# Tuning an antibody Fv against a DUF2442 protein

The target is a DUF2442 domain-containing protein from Oscillochloridaceae: MQLMDIVAVELIEDFRVRLTFSDHTMREVDLWPYIRRGPIFARVRDDTSFFRQIEIRDGTIAWPNGADIDPNVLYYPDLQPAGWEHDRAPAS

The starting antibody Fv, with its heavy and light chains each numbered sequentially from 1: VH: EVQLVESGGGVVQPGGSLRLSCVASGFKVSDYHMNWVRQAPGKGLEWVAFVHGGSDNKYYAESVRGRFTISRDDSKNTVFLQMDSLRPEDTAIYYCAKDLYGLIVIYYGMNLDHWGQGTLVTVSS VL: QSALTQPASVSGSPGQSITISCTGTSSDIVDLFFVSWYRQHPGEAPKAIIFDATKRASGISNRFSGSKFGNTASLTISGLQAEDEADYYCAARSRKNQALFGGGTKVTVL

Predicted starting complex, target first:
Amino acid sequence: MQLMDIVAVELIEDFRVRLTFSDHTMREVDLWPYIRRGPIFARVRDDTSFFRQIEIRDGTIAWPNGADIDPNVLYYPDLQPAGWEHDRAPAS
Amino acid sequence: EVQLVESGGGVVQPGGSLRLSCVASGFKVSDYHMNWVRQAPGKGLEWVAFVHGGSDNKYYAESVRGRFTISRDDSKNTVFLQMDSLRPEDTAIYYCAKDLYGLIVIYYGMNLDHWGQGTLVTVSS
Amino acid sequence: QSALTQPASVSGSPGQSITISCTGTSSDIVDLFFVSWYRQHPGEAPKAIIFDATKRASGISNRFSGSKFGNTASLTISGLQAEDEADYYCAARSRKNQALFGGGTKVTVL
């Protein structure tokens, strides 16, 4: 398994982003399944202006409070969280 | 027409302060990543700082972190560099530069499509 | 040593092609996919030549081309002319969000 870094992120709408990986592939990803749980993601999912402070830190996407998401979970389909297709983002 | 005009350079003693201004026209500074780049006499280009378009995310070269502060005033379409605790090695022409990208694109790159003419800062005792 | 290494000088005769290399030498450089190139004539501000490794900036002659392979980016100037005599810098960003310039290459037209 080749380990990937994220080298660009484009904000689309809501929690959807377009990611460019170190192999130059581009993928549109809904971040909701990765941020819907855990106290560290509370501001990320509940505060739109905080979500928009997304940055790239050492090849990960990250927020100022230290929340981050492993790029390999976003790149490889079989590493995605189980059951996320049945969960919907809460209304903001 | 895109233009960037720097001002506020001058001669200052070590330990002194200066505030550089970069007035932009032809685009909104809030829509693009904005950068400061300096060039010491007879030397190459050195990146100093940038601020993301649309956000408050700011980044600094290690050589200036803790001493310099980048900011912008969207109502005046102006980017600032507050330089404190100046040292002789900060002597340079300081350029303001606009990135090709900004508001919704964060990336591991720097594409400076427009540059000002620069303002000279001299730090000497 | 800069994390982006360029030759100190390159020379050529009018009409020849020259190539300037830019090599990432630090583990902090993720990828030269977004490398950019700048030209600086004496006493002037830098001017963009190439964006995103291969895209010419507005108003730049098609004599200028950029490429990248592995950890090395290249700027090629074909049909060398006297006005191409200048300093040339590559730039990229590190994994630690430091922007970096190469050390610069002086191009001399013989």

Every structure and every effect on binding described here is a computed prediction, not a measurement.

## 1. Would arginine in place of heavy Tyr107 change how the Fv binds?

Yes, it is predicted to bind far more weakly. In the starting design, our first parent, Tyr107 sits in CDR-H3 and rests against Ala8 on a target strand. With arginine there, the complex can no longer be placed reliably, so there are no new contacts to compare. A flexible, charged side chain is plausibly a poor substitute for a ring lying over alanine's methyl group. Tyrosine stays.

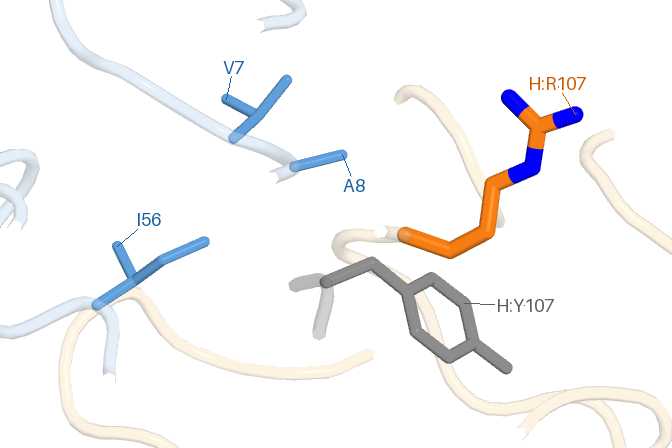
Arginine (orange) in place of heavy Tyr107 (gray), laid onto the parent's pose, with target Val7, Ala8 and Ile56 in blue. Only one of the repeated predictions is pictured each time, with dashes for its possible hydrogen bonds; the discussion ignores those that don't recur across predictions.

## 2. Does tyrosine in place of heavy Asn57 weaken or strengthen binding?

It weakens predicted binding sharply. Asn57, in CDR-H2, has no consistent contact with the target in the parent, and the tyrosine variant yields no trustworthy binding arrangement. The contacts don't explain the loss, though a large ring may simply not fit here. The swap is dropped.

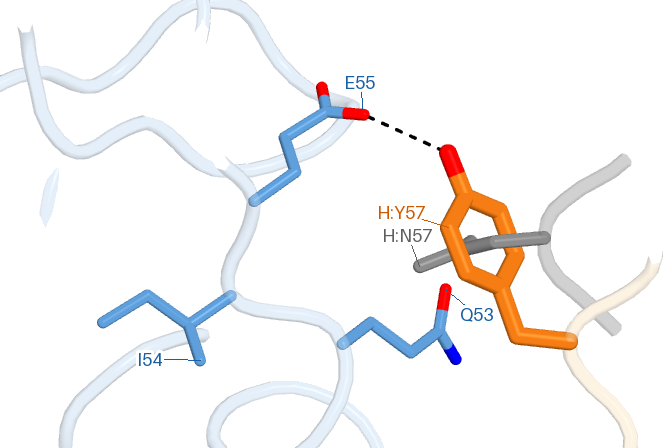
Tyrosine in place of heavy Asn57, near target Gln53, Ile54 and Glu55.

## 3. Is the interaction likely to be reinforced by phenylalanine in place of heavy Tyr107?

No, it is predicted to be badly undermined. Phenylalanine keeps the kind of ring that meets target Ala8 and removes only the hydroxyl, yet the position of the Fv again becomes uncertain. Taken with the arginine result, this suggests the site needs tyrosine's ring and hydroxyl together, although no contact with the target reveals the hydroxyl's job. The parent is unchanged.

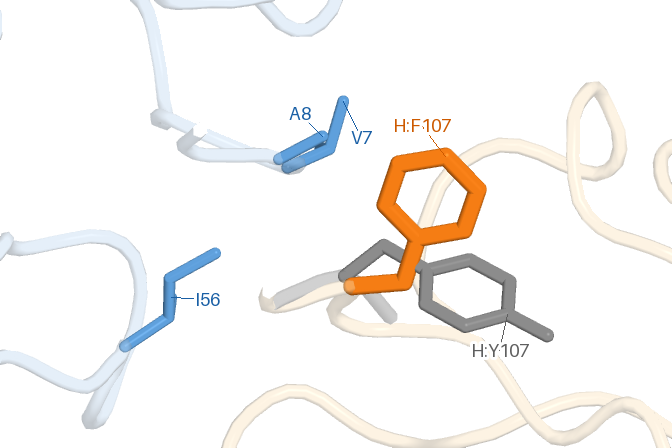
Phenylalanine in place of heavy Tyr107, with target Val7, Ala8 and Ile56.

## 4. What would you expect from asparagine in place of heavy Ile104?

Expect stronger binding, probably. In the parent, this CDR-H3 residue holds target Leu11 through a hydrogen bond between their backbones. Asparagine keeps that bond, settles against Leu11 and adds a hydrogen bond to target Arg52, while heavy Ile106 loses its close fit with target Val9.

An amide can accept a hydrogen bond from arginine, which isoleucine's hydrocarbon side chain cannot, and that is a likely source of the gain. This variant becomes the parent.

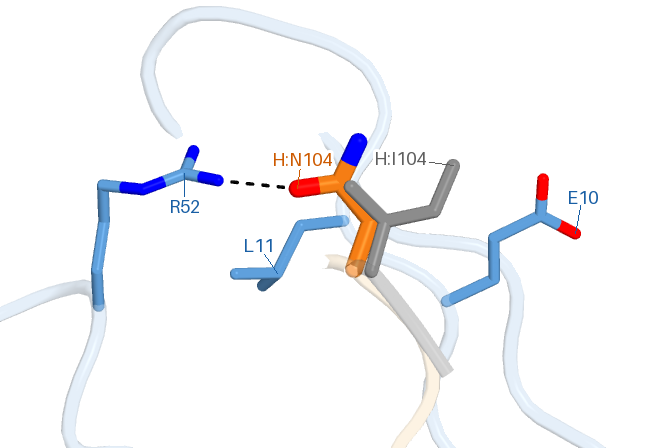
Asparagine in place of heavy Ile104, with target Glu10, Leu11 and Arg52.

## 5. Would leucine in place of heavy Tyr108 make any difference to binding?

Yes, the modelled binding is much stronger. Tyr108, further along CDR-H3, pairs its backbone with target Val7, leans on Val7 and Ile56, and hydrogen bonds to the target backbone at Asp58 and Gly59. Leucine gives up the bonds to Asp58 and Gly59 but keeps the rest. Elsewhere, light Lys96 gains a salt bridge to target Asp58, and heavy Val105 slips away from target Glu10.

Valine and isoleucine make an oily surface, and leucine probably fits it more comfortably than a long aromatic side chain does. Hydrogen bonds can be worth trading for fit. Leu108 is carried forward alongside Asn104.

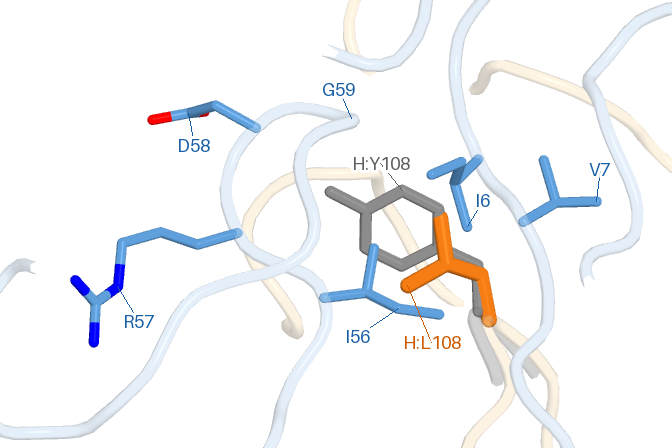
Leucine in place of heavy Tyr108, with target Ile6, Val7 and the stretch from Ile56 to Gly59.

## 6. Does asparagine in place of heavy Gly102 loosen or tighten the hold?

It tightens it, according to the prediction. Neither residue makes a lasting contact with the target from this CDR-H3 position, but the neighbors shift. Heavy Val105 returns to target Glu10 and heavy Ile106 comes up against target Leu11, while light Arg95 loses a backbone hydrogen bond with target Asp58.

Glycine is unusually flexible, so replacing it may steady the loop in a shape that suits the target strand. Any such effect is indirect. Asn102 joins the parent.

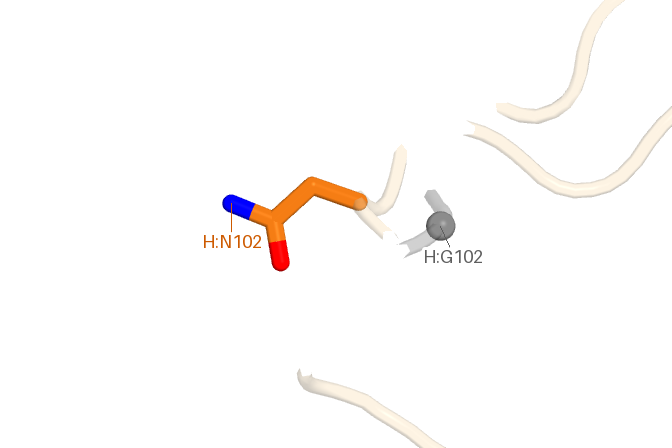
Asparagine in place of heavy Gly102, with no target residue near enough to show.

## 7. Is threonine in place of heavy Leu108 likely to reinforce the interaction?

No, the interaction is likely to be weakened. Threonine retains leucine's backbone pairing with target Val7 and its contact with Val7 and Ile56, and even adds a hydrogen bond to the Val7 backbone. However, light Asn97 loses its hydrogen bond to the backbone of target Ile56.

The shorter, more polar side chain probably covers this hydrophobic patch less well. As with tyrosine here, extra hydrogen bonding doesn't make up the difference. Leucine stays.

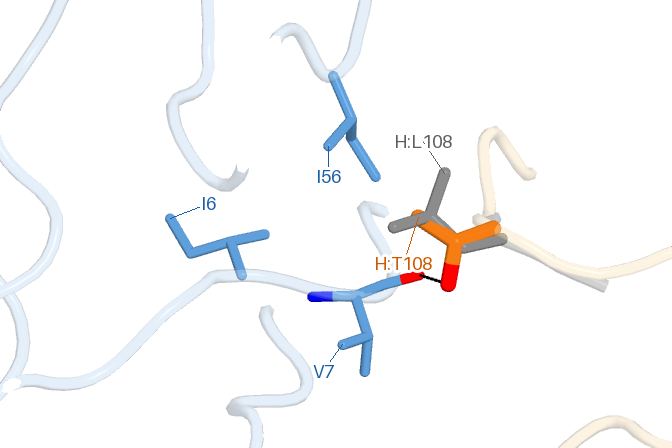
Threonine in place of heavy Leu108, with target Ile6, Val7 and Ile56.

## 8. What should we expect with aspartate in place of heavy Asn111?

Expect roughly unchanged binding. This CDR-H3 position stays clear of the target with either residue, so the new negative charge has no obvious partner there. Light Arg95 regains its backbone hydrogen bond with target Asp58, to no evident benefit. The parent keeps asparagine.

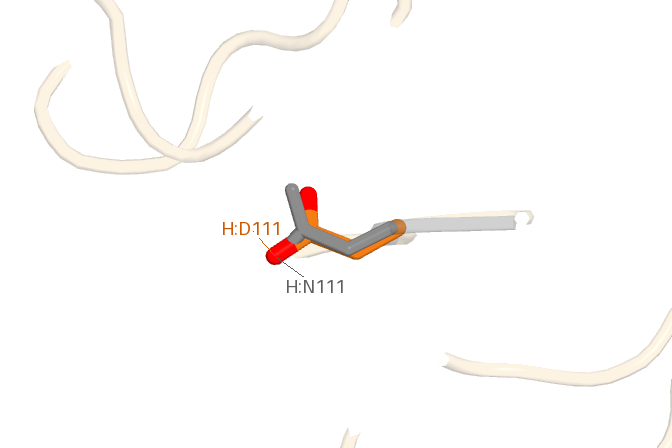
Aspartate in place of heavy Asn111, too far from the target for any of its residues to appear.

## 9. Would the Fv bind differently with serine in place of light Phe33?

Yes, more weakly, the prediction says. Phe33 in CDR-L1 lies against target His24. Serine exchanges that contact for a hydrogen bond to the same histidine, and the backbone bond between light Arg95 and target Asp58 reappears.

A ring offers histidine a broad, flat surface, which seems to be worth more than a polar link from a small side chain. The swap is not kept.

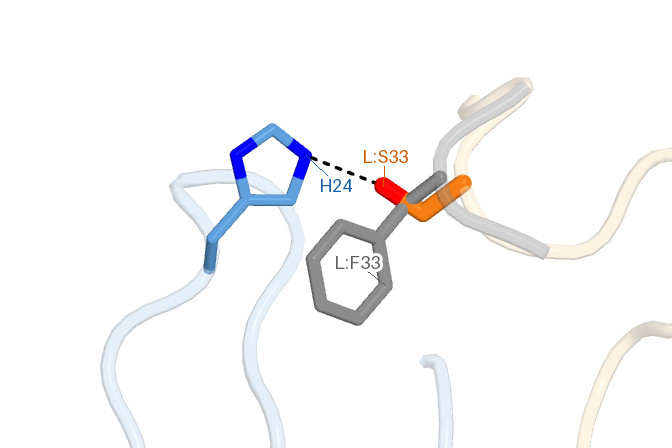
Serine in place of light Phe33, beside target His24.

## 10. Does asparagine in place of light Phe34 strengthen or weaken binding?

It weakens computed binding by a wide margin. Phe34, also in CDR-L1, covers target Val7 and Ala8, on the same strand that CDR-H3 grips. With asparagine, no dependable arrangement of the complex emerges. A small polar amide presumably cannot replace the ring over these nonpolar residues, and phenylalanine stays.

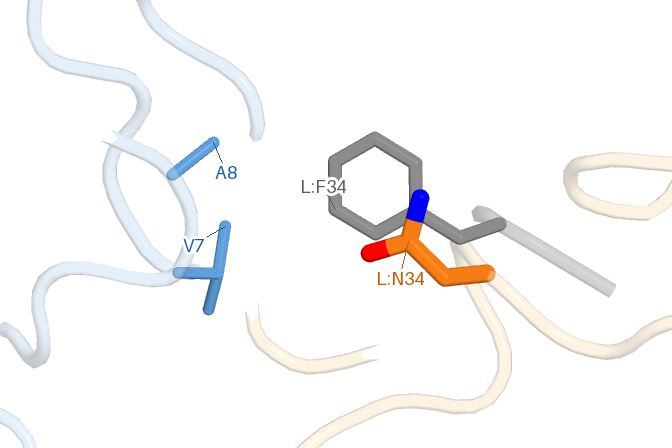
Asparagine in place of light Phe34, with target Val7 and Ala8.

## 11. Is binding likely to be reinforced by leucine in place of light Arg95?

No, it is likely left as it is. Arg95 in CDR-L3 forms a salt bridge with target Asp5. Leucine can only rest against Asp5, though its backbone picks up a hydrogen bond with target Asp58.

Either the salt bridge contributes little, as is common for charge pairs exposed to water, or the new contacts offset its loss. The parent keeps arginine.

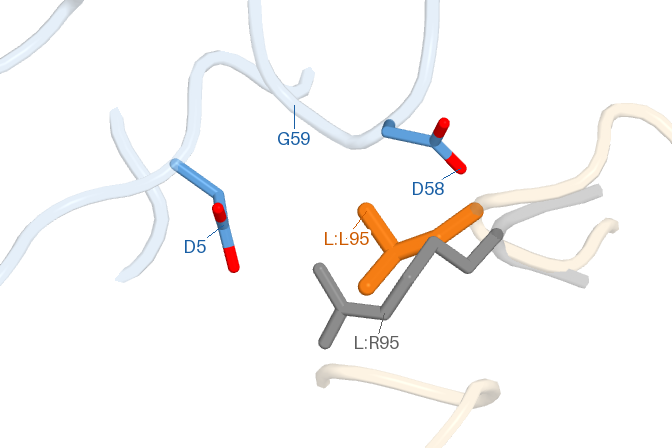
Leucine in place of light Arg95, with target Asp5, Asp58 and Gly59.

## 12. What would you expect from tyrosine in place of light Phe33?

Expect binding to stay about where it is. Tyrosine lies against target His24 just as phenylalanine does, and its hydroxyl finds no new partner on the target. Set beside the serine result, this suggests that the ring is what matters here. With nothing gained, Phe33 remains.

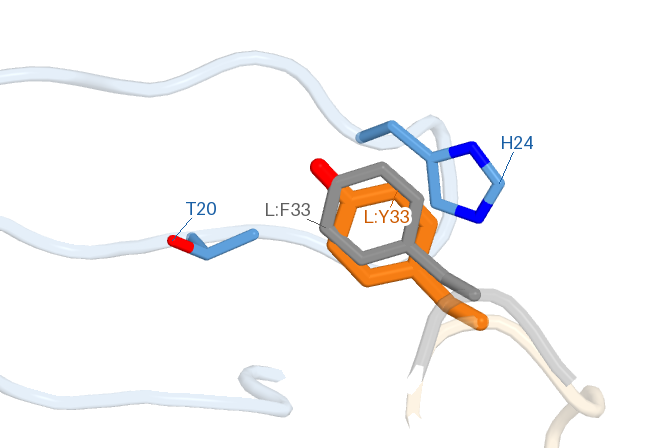
Tyrosine in place of light Phe33, with target Thr20 and His24.

## 13. Would tyrosine in place of light Phe34 alter binding?

No, predicted binding is essentially the same. The new ring still covers target Val7 and Ala8, and light Arg95 recovers its backbone bond with target Asp58. Since asparagine does so poorly here, the position appears to need a large ring while tolerating a polar tip. The parent carries on with Phe34.

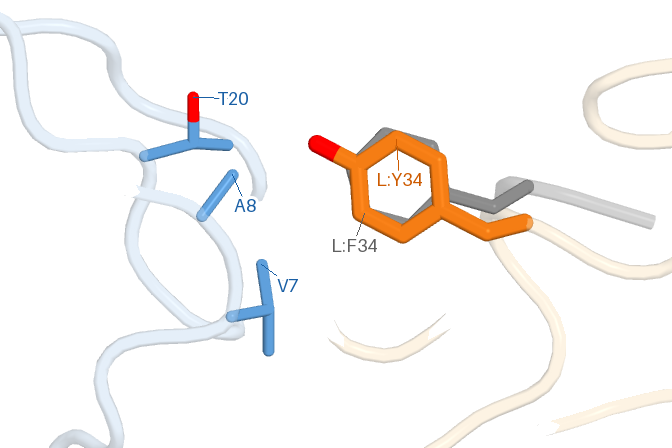
Tyrosine in place of light Phe34, with target Val7, Ala8 and Thr20.

## 14. Does threonine in place of light Val30 weaken or strengthen binding?

Neither, as modelled binding holds steady. Val30 in CDR-L1 only grazes target Val7, and the similarly shaped threonine just brushes target Asp5. Such a marginal position probably has little to win or lose from this change. The backbone bond from light Arg95 to target Asp58 returns once more without apparent effect, and valine stays.

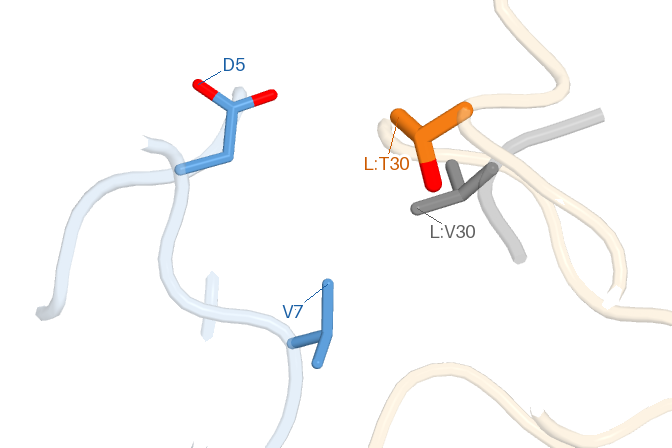
Threonine in place of light Val30, with target Asp5 and Val7.

## 15. Is the interaction likely to be reinforced by tryptophan in place of heavy Leu108?

No, it is expected to be severely undermined. Tryptophan keeps the backbone pairing and side-chain contact with target Val7, but leaves Ile56 and lies against Asp58 and Gly59 instead. Heavy Ile106 also loses touch with target Leu11, and light Asn97 loses its bond to the Ile56 backbone.

The bulky double ring seems to overflow the site and disturb its neighbors. With tyrosine and threonine also trailing leucine, the position appears to prefer a medium-sized, nonpolar side chain. Leu108 is retained.

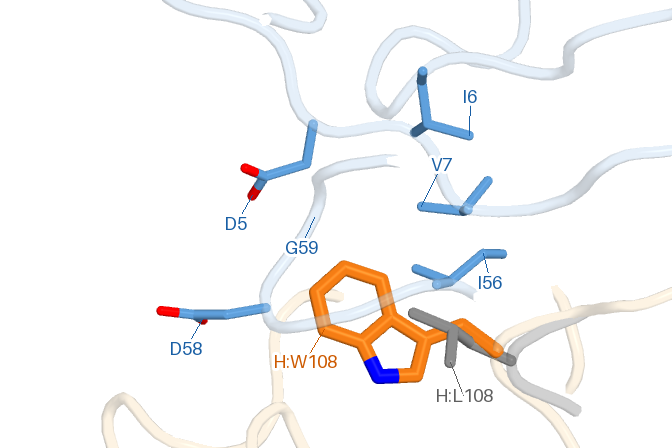
Tryptophan in place of heavy Leu108, with target Asp5, Ile6, Val7, Ile56, Asp58 and Gly59.

## 16. What would you expect with aspartate in place of heavy Ser55?

Expect much weaker binding, most likely. Ser55 in CDR-H2 nestles against target Gln53. Aspartate holds no regular contact with the target, and heavy Ile106 again parts from target Leu11. A larger, charged side chain may be hard to accommodate at such close quarters, particularly with the acidic target Glu55 in the same region. Serine stays.

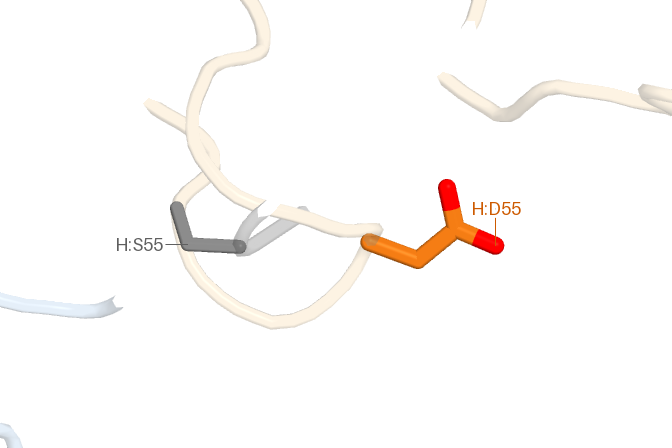
Aspartate in place of heavy Ser55, with the parent laid onto the new pose and no target residue close enough to show.

## What this target wants from a binder

The best design is the parent from round 6, with Asn102, Asn104 and Leu108 in the heavy chain. It is predicted to bind far better than the starting Fv, with a confidently modelled interface: VH: EVQLVESGGGVVQPGGSLRLSCVASGFKVSDYHMNWVRQAPGKGLEWVAFVHGGSDNKYYAESVRGRFTISRDDSKNTVFLQMDSLRPEDTAIYYCAKDLYNLNVIYLGMNLDHWGQGTLVTVSS VL: QSALTQPASVSGSPGQSITISCTGTSSDIVDLFFVSWYRQHPGEAPKAIIFDATKRASGISNRFSGSKFGNTASLTISGLQAEDEADYYCAARSRKNQALFGGGTKVTVL

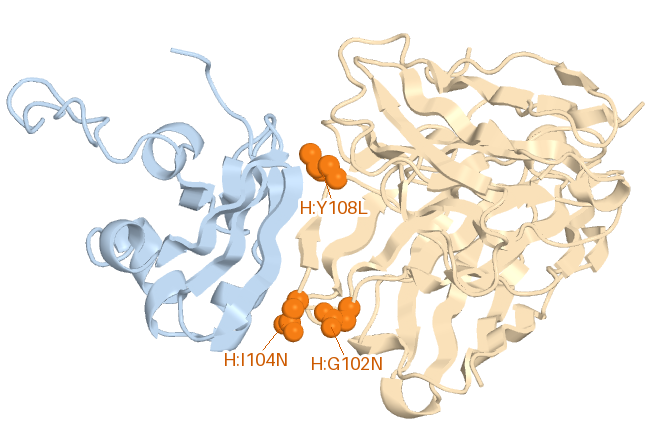
The final complex, with the target in pale blue, the Fv in pale orange and the side chains that differ from the start as orange spheres.

The predictions favor a CDR-H3 that runs along the target's strand, with heavy Asn104, Ile106 and Leu108 pairing their backbones with target Leu11, Val9 and Val7. On that frame, they favor a polar amide at heavy 104 to reach target Arg52, tyrosine at heavy 107 over target Ala8, and a medium-sized aliphatic side chain at heavy 108 against target Val7 and Ile56. Asparagine is preferred to glycine at heavy 102, perhaps for loop shape.

In the light chain, they favor aromatic rings at 33, against target His24, and at 34, over target Val7 and Ala8. Phenylalanine and tyrosine serve about equally. Light 30, light 95 and heavy 111 each tolerate the swap tried. In CDR-H2, the modelled fit rests on heavy Ser55 and Asn57 at target Gln53, and on heavy Tyr59 hydrogen bonding to target Glu55.

The predictions argue against arginine or even phenylalanine at heavy 107, large rings or threonine at heavy 108, small polar residues at light 33 and 34, tyrosine at heavy 57 and aspartate at heavy 55. Where this target offers a nonpolar or flat surface, they favor a side chain that fits it over one that adds a hydrogen bond.